Target, the lipoyl-binding domain of the dihydrolipoyllysine-residue succinyltransferase component of the 2-oxoglutarate dehydrogenase complex, from Rickettsia felis: SVKIIVPSLGESVTEATIAKWYKKEGDPVKTDELLLEIETEKVTLEVNAPCDGTIGKISKTDGANVAVGEEIGEIN

Binder, a nanobody, as the first parent sequence: QVQLQESGGGLVQAGGSLRLSCVASGRSLDDDLMVWFRQAPGKERKFVAAIYDQVKYRAESVKGRFTISRDNAKNTVHLQMNSLKPEDTAVYYCHSLDLETLEEYWGKGTQVTVSS

Structure prediction before any mutation:
């Protein structure tokens, strides 16, 4: 499986919020498909699927606070 | 010692393209979280795009225009920048985070200037 983690977001940014998942556990996904958005005070970023697959466990859902390096989901 | 070296910046007209490269020495980037940041004069350094393993992350502001990629054989990360706009003018920095040790590495940056 492939793990989705929270990337480094800036020197002054230590946490972020899951803005919205566009997929649910078990959903099929294709390469480059938009999976979720992560939001900070300064930037909204998109997370795109690395490959064709299926959404696995979603560890952090809409509205959750997340930290750099934290696993938030996976693709099988 | 670990060093990150950016290249590929320059002067380009709006609508043009550039491909930035970040080559690492002293460590393998295979398992690192790699990020491109940019800093316009007088502004804070801002997130542009990231790659971890094969998962790609992209700031909404560069949606559809910028693509990050990684060439593990050459220990290099790239940022393909298309449809460039004057607001993309900045110094672009390569950043590496070792998720096991939480050690961070920064390149010295490469200037991108987009003229109208």

Both chains are numbered sequentially from their first residue. Structures and outcomes here are computed, not measured, so every statement about binding is a prediction.

The site on the target combines strand residues Val2 to Ile5 and Thr44 to Asn48 with nearby loops. Target Ile5, Pro7, Leu9, Leu45, Val47 and Pro50 give it a greasy surface, while target Glu11, Asp32, Glu37, Lys42 and Glu46 supply charge. The binder meets it with all three CDRs and part of its framework. Binder Tyr52, Tyr57 and Leu99 lie against target Ile5, and binder Phe47 covers target Pro7, Leu9 and Leu45. Binder Glu44 pairs with target Lys42, and binder Arg58 and Lys63 pair with target Glu46. The backbones of binder Lys56, Arg58 and Glu60 hydrogen-bond to the backbones of target Asn48, Glu46 and Thr44.

Each variant below is compared with the parent sequence of the moment, which is replaced only by a variant predicted to bind better.

I was wondering whether you might tell me if Y52E, in CDR2, makes this nanobody a weaker binder of the target.

Result: Yes, a much weaker binder is predicted, and the parent sequence stays. Binder Tyr52 rests on target Ile5; Glu52 only grazes target Lys3 and Ile5. Small new contacts from binder Ala50 and Tyr57 do not make up for this. A likely reason is that a charged side chain is a poor partner for greasy Ile5.

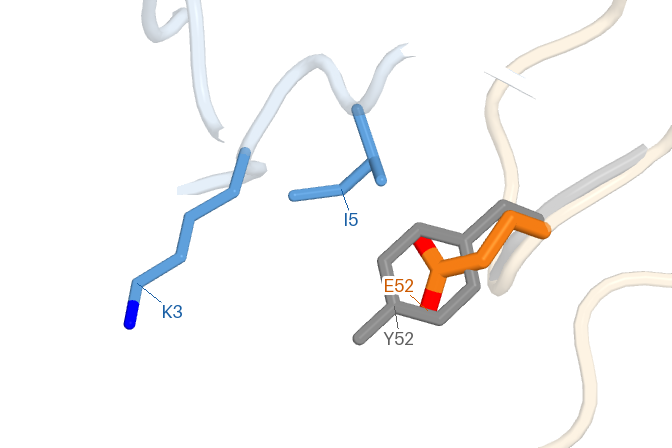
Close-up of Y52E, with the old side chain in gray, the new one in orange and target residues Lys3 and Ile5 in blue. These views use one predicted model apiece and draw its polar contacts as dashes; a bond that most other predictions lack is treated as absent in the text.

True or false: the Y52T variant would outperform the parent sequence in binding the target.

Result: False; it is predicted to do much worse, so the parent sequence is kept. Thr52 makes no lasting contact with the target, and the tyrosine's hold on target Ile5 is gone. Threonine carries no charge, so the loss probably reflects its small size and missing ring.

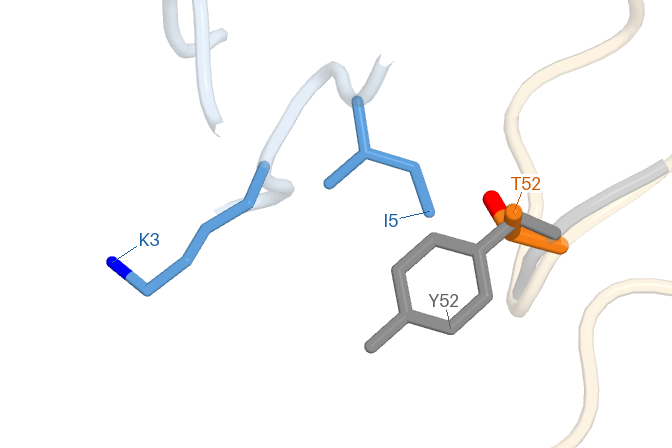
Close-up of Y52T, with target residues Lys3 and Ile5.

Could I trouble you to assess whether L99Q, in CDR3, turns this nanobody into a better or a worse binder?

Result: Neither; predicted binding stays comparable, and the parent sequence is unchanged. Binder Leu99 sits against target Ile5, while Gln99 merely brushes target Ile5 and Gly69. The model appears to place little weight on this contact, perhaps because other binder residues also cover Ile5.

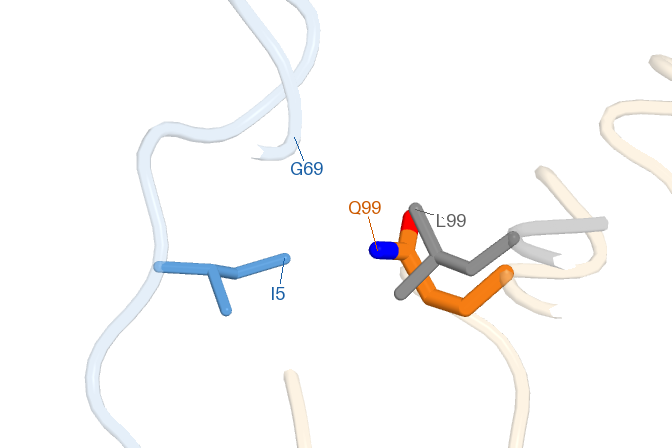
Close-up of L99Q, with target residues Ile5 and Gly69.

Would the Y52I variant hurt the binder's grip on the target?

Result: Yes, weaker binding is predicted, and the parent sequence remains. Ile52 is greasy, yet it touches target Ile5 only lightly, and binder Leu99 loses its own contact there. Binder Ala50 gains target Pro7. With glutamate, threonine and isoleucine all falling short, the broad aromatic ring of tyrosine seems to be what suits this spot.

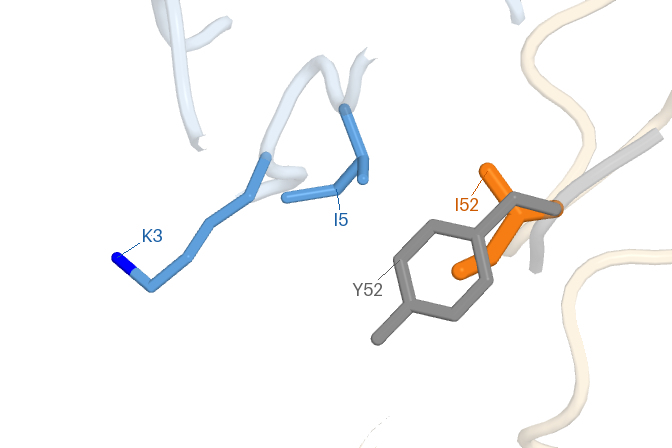
Close-up of Y52I, with target residues Lys3 and Ile5.

Should A59Y, at the end of CDR2, go into the affinity-maturation round?

Result: No; it is predicted to undermine binding badly, and the parent sequence carries on. Binder Ala59 lies lightly over target Val43, Thr44 and Leu45. Tyr59 presses firmly on Val43, and binder Arg58 gains a hydrogen bond to target Asn48, yet the prediction still falls. Crowding by the much larger side chain is a plausible cause, though the contacts do not prove it.

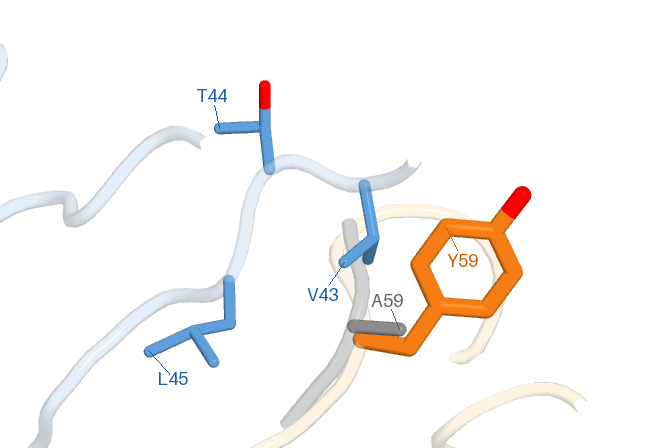
Close-up of A59Y, with target residues Val43, Thr44 and Leu45.

Would Y57I, in CDR2, be a step backward for this nanobody?

Result: No, more like standing still: predicted binding is about equal, and the parent sequence stays. The side chain of binder Tyr57 hydrogen-bonds to the backbone of target Ile5 and lies against target Ile5, Pro7, Leu45 and Val47. Ile57 gives up the hydrogen bond and the Ile5 contact but keeps the other three. Its greasy character probably preserves enough of the fit.

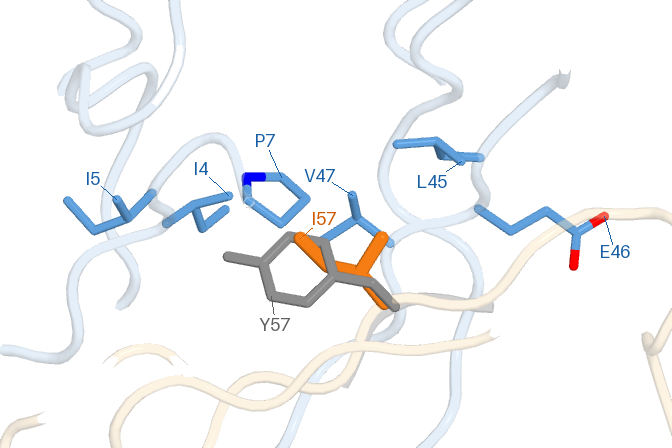
Close-up of Y57I, with target residues Ile4, Ile5, Pro7, Leu45, Glu46 and Val47.

I was wondering whether you might tell me if D30S, in CDR1, makes for a weaker binder.

Result: Not weaker, just equivalent by prediction, so the parent sequence is retained. Neither Asp30 nor Ser30 makes a steady contact with the target. Removing a charge that touches nothing would be expected to matter little.

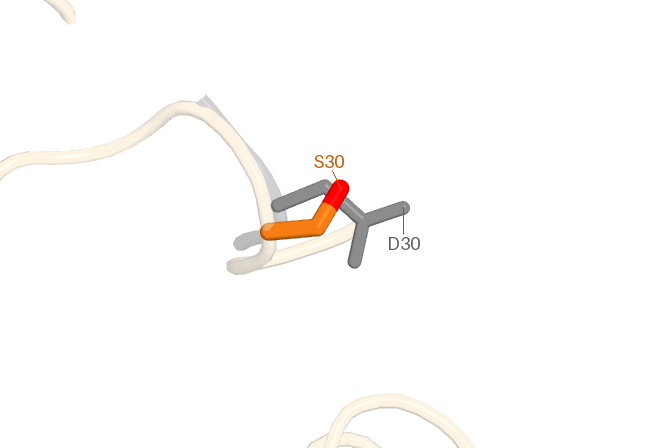
Close-up of D30S, where no target residue is close enough to be drawn.

True or false: the R58K variant, in CDR2, would outperform the parent sequence.

Result: False; the two are predicted to tie, and the parent sequence holds. Binder Arg58 forms a salt bridge with target Glu46, and its backbone hydrogen-bonds to the backbone of that same residue. Lys58 keeps the backbone bond but not the salt bridge, despite its positive charge. The salt bridge therefore seems to add little to the prediction.

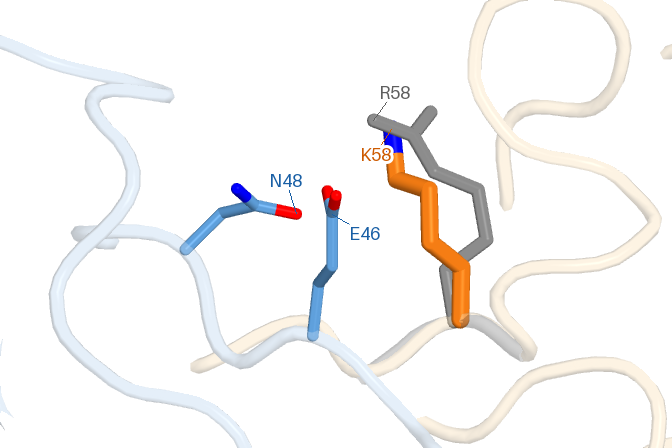
Close-up of R58K, with target residues Glu46 and Asn48.

Could I trouble you to assess whether Y57F+R58Y turns this nanobody into a better or a worse binder?

Result: A much worse binder, according to the prediction, so the parent sequence stands. Phe57 loses the hydrogen bond to target Ile5 and the contact with target Leu45, but reaches target Ile4. Tyr58 loses the salt bridge with target Glu46, keeps the backbone bond and touches target Asn48. Binder Leu99 also leaves Ile5. The two substitutions arrive together, so neither can be blamed alone.

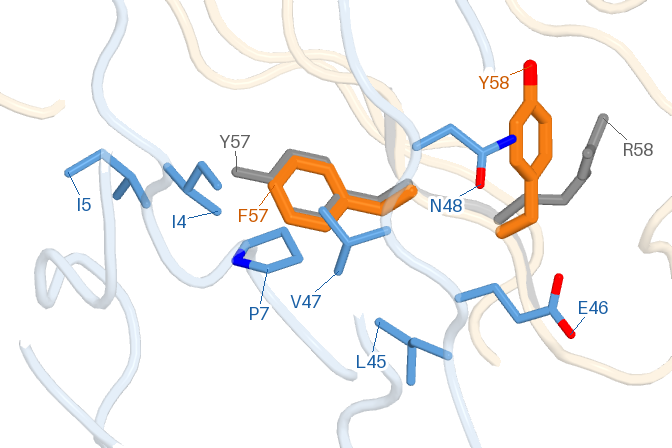
Close-up of Y57F+R58Y, with target residues Ile4, Ile5, Pro7, Leu45, Glu46, Val47 and Asn48.

Would the A59I variant hurt the binder's grip on the target?

Result: Yes, it is predicted to weaken binding greatly, and the parent sequence is kept. Like Tyr59 before it, Ile59 settles on target Val43, where Ala59 makes only light contact. Binder Glu44 also gains a hydrogen bond to target Ser12. Since a ring and a branched aliphatic chain both fail here, bulk itself is the likely problem.

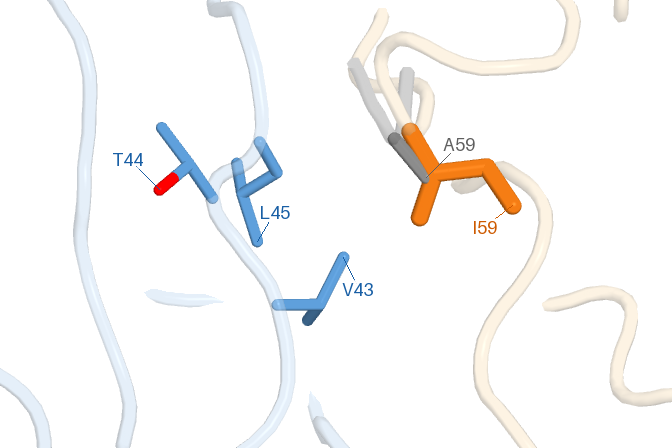
Close-up of A59I, with target residues Val43, Thr44 and Leu45.

Should L33I, in CDR1, go into the affinity-maturation round?

Result: Yes; it is predicted to improve binding, and the variant becomes the new parent sequence. Binder Leu33 touches target Ile5, Pro7 and Ser8. Ile33 keeps the two greasy partners and lets go of Ser8, while binder Ala50 now meets Pro7. Isoleucine is as greasy as leucine but branches differently, which may allow a slightly better fit.

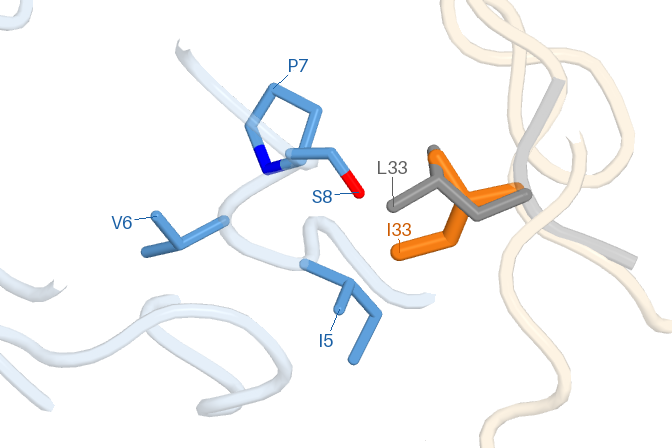
Close-up of L33I, with target residues Ile5, Val6, Pro7 and Ser8.

Would Y57I+L97Y, in CDR2 and CDR3, be a step backward for this nanobody?

Result: Yes, predicted binding worsens sharply, and the parent sequence with Ile33 remains. Ile57 again loses the hydrogen bond and contact with target Ile5. Tyr97 sits firmly on target Val68, where Leu97 only skims Val68 and Ser8. Y57I alone is roughly neutral in the earlier parent sequence, so suspicion falls on the bulkier Tyr97, but L97Y is not tested by itself.

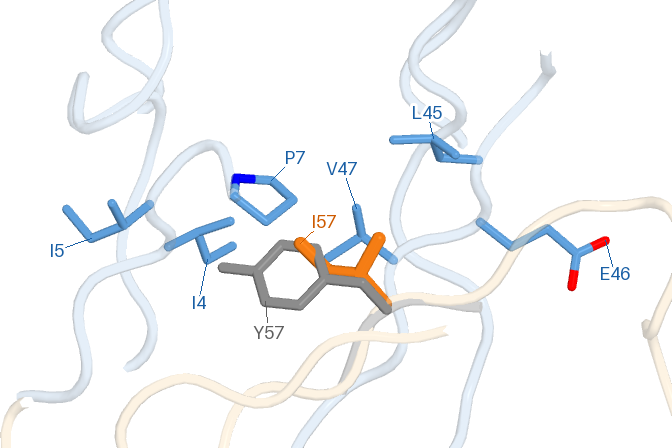
Close-up of the Y57I part of the variant, with target residues Ile4, Ile5, Pro7, Leu45, Glu46 and Val47.

I was wondering whether you might tell me if Q54E+V55R, in CDR2, makes for a weaker binder.

Result: Yes, a far weaker binder is predicted, so the parent sequence does not change. Binder Val55 lies on target Pro50, and Gln54 touches it lightly. For the variant, the model settles on no reliable arrangement, so its contacts cannot be read. Putting two charged side chains beside a greasy proline may be unfavorable, but the two effects cannot be separated.

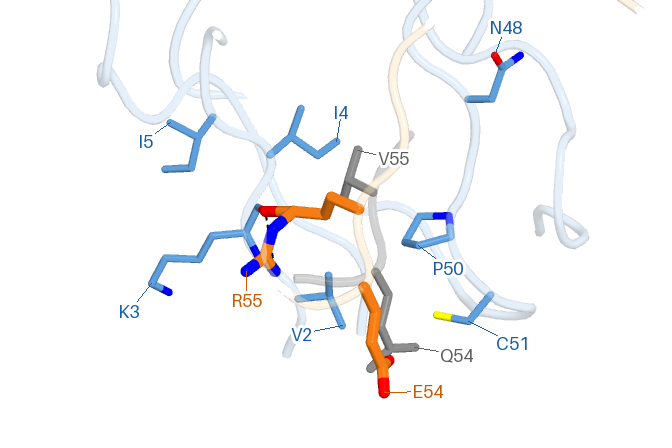
Close-up of Q54E+V55R, with target residues Val2, Lys3, Ile4, Ile5, Asn48, Pro50 and Cys51.

True or false: the Y57F variant would outperform the parent sequence.

Result: False; a tie is predicted, and the parent sequence stays. Phe57 cannot make tyrosine's hydrogen bond to target Ile5, and it loses contact with Ile5 and Leu45. It still covers target Pro7 and Val47 and gains Ile4, which binder Val55 also reaches. As with Ile57, a greasy side chain seems to be sufficient.

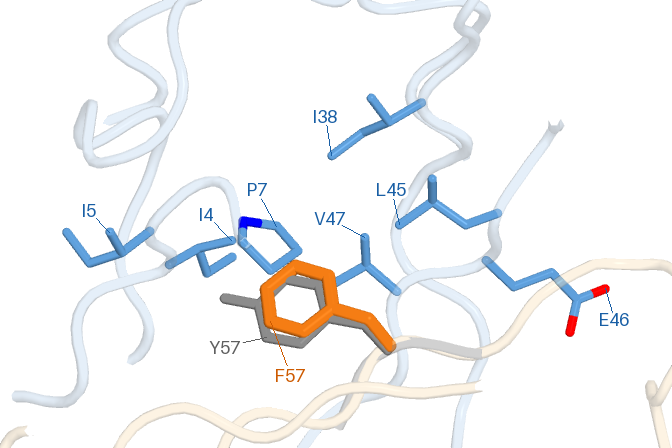
Close-up of Y57F, with target residues Ile4, Ile5, Pro7, Ile38, Leu45, Glu46 and Val47.

Could I trouble you to assess whether R58Y+L99H turns this nanobody into a better or a worse binder?

Result: A better binder, by prediction, and both substitutions pass into the new parent sequence. Tyr58 drops the salt bridge with target Glu46 but keeps the backbone hydrogen bond. His99 stays against target Ile5, as Leu99 does. Elsewhere, binder Asp53 now touches target Val2. The contacts do not clearly explain the gain, nor show which substitution brings it.

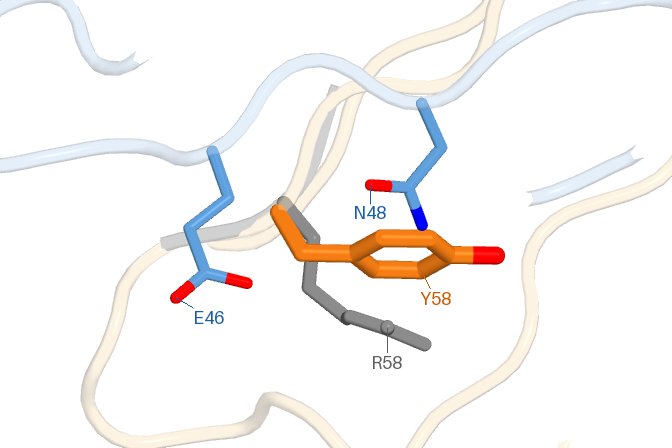
Close-up of the R58Y part of the variant, with target residues Glu46 and Asn48.

Would the Q54N variant hurt the binder's grip on the target?

Result: No, it is predicted to improve it, and Asn54 joins the parent sequence. Both Gln54 and Asn54 lie against target Pro50, so the listed contact does not account for the gain. Asparagine has the same polar group on a shorter side chain, which may simply sit more comfortably here.

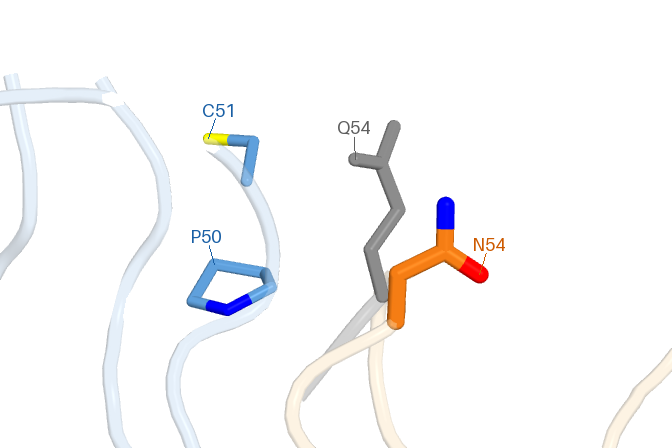
Close-up of Q54N, with target residues Pro50 and Cys51.

Should V35K+L97F, in CDR1 and CDR3, go into the affinity-maturation round?

Result: No; it is predicted to undermine binding severely, and the parent sequence is kept. Binder Val35 just reaches target Ser8, and Leu97 lightly meets target Ser8 and Val68. The model gives the variant no trustworthy placement, so no contact explains the drop. A charge replacing a greasy side chain at 35 is one possible cause; the larger ring at 97 is another.

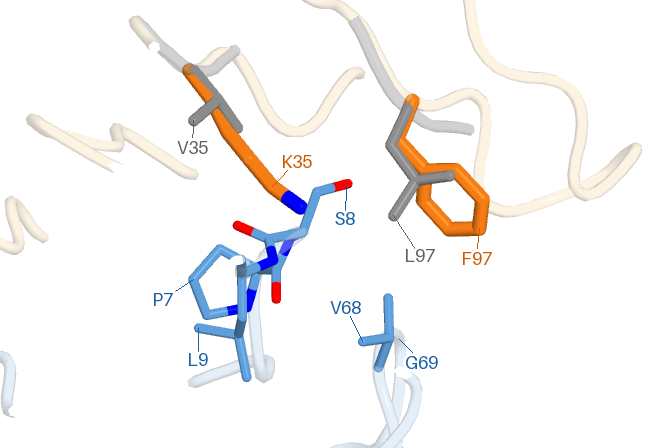
Close-up of V35K+L97F, laid onto the earlier design's pose, with target residues Pro7, Ser8, Leu9, Val68 and Gly69.

Would Y58S be a step backward for this nanobody?

Result: No, predicted binding stands still, and Tyr58 remains in the parent sequence. Ser58 keeps the backbone hydrogen bond to target Glu46, the one contact listed for Tyr58. Because that bond does not depend on the side chain, losing the ring would be expected to cost little.

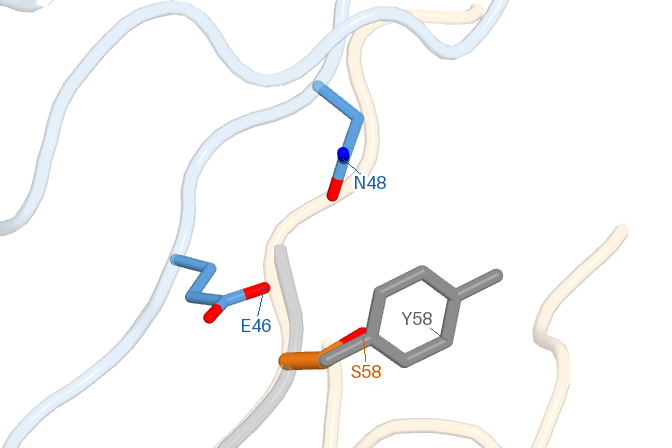
Close-up of Y58S, with target residues Glu46 and Asn48.

I was wondering whether you might tell me if D53P, in CDR2, makes for a weaker binder.

Result: Yes, a weaker binder is predicted, and the parent sequence keeps Asp53. Asp53 touches target Val2, whereas Pro53 makes no steady contact. Binder Asn54 also leaves target Pro50, and binder Lys56 loses its salt bridge with target Asp32. Proline is rigid, so it may disturb the loop around it.

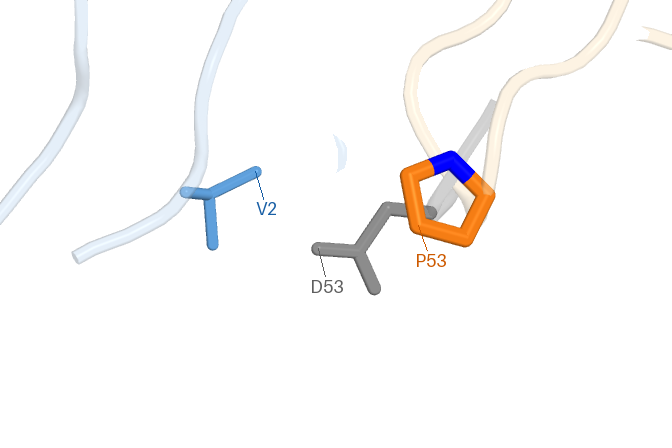
Close-up of D53P, with target residue Val2.

The best design overall carries L33I, Q54N, R58Y and L99H, and is predicted to bind far better than the starting nanobody: QVQLQESGGGLVQAGGSLRLSCVASGRSLDDDIMVWFRQAPGKERKFVAAIYDNVKYYAESVKGRFTISRDNAKNTVHLQMNSLKPEDTAVYYCHSLDHETLEEYWGKGTQVTVSS

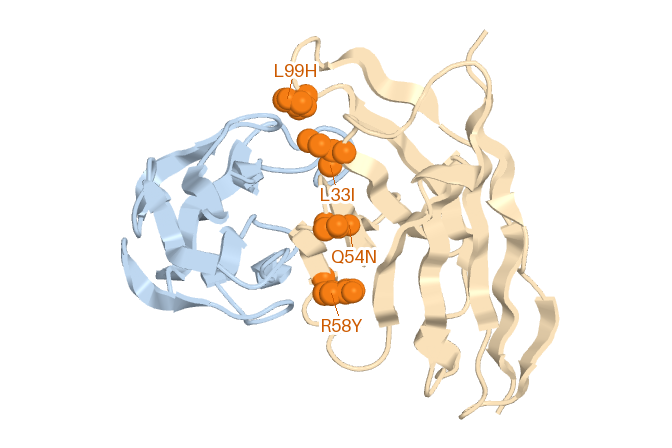
The whole final complex, with the target in pale blue, the binder in pale orange and the side chains that differ from the start as orange spheres.

What does this target want from a binder? The predictions favor a greasy center over target Ile5 and Pro7. Tyrosine at binder position 52 is the clearest need, since a charged, a small polar and an aliphatic replacement all lose. Position 33 favors isoleucine over leucine. Position 57 should stay greasy, though tyrosine, phenylalanine and isoleucine score alike when changed alone. Position 99 is more forgiving: glutamine is tolerated, and histidine appears in a winning pair.

Along the target strand from Thr44 to Asn48, the backbone bonds from binder positions 56, 58 and 60 persist into the best design. The side chain at 58 seems to matter less: lysine ties with arginine, and serine with tyrosine, although Y57F+R58Y fares badly for reasons that remain unclear. Near target Pro50, a short polar asparagine at 54 is favored, and aspartate at 53 is preferred to proline. The salt bridges from binder Glu44 to target Lys42 and from binder Lys63 to target Glu46 are worth keeping, but no variant tests them.

The predictions advise against bulk at position 59, where alanine beats both tyrosine and isoleucine. They also urge caution with charges at 54 and 55, a lysine at 35 and aromatic rings at 97, though those warnings come from paired substitutions and stay tentative.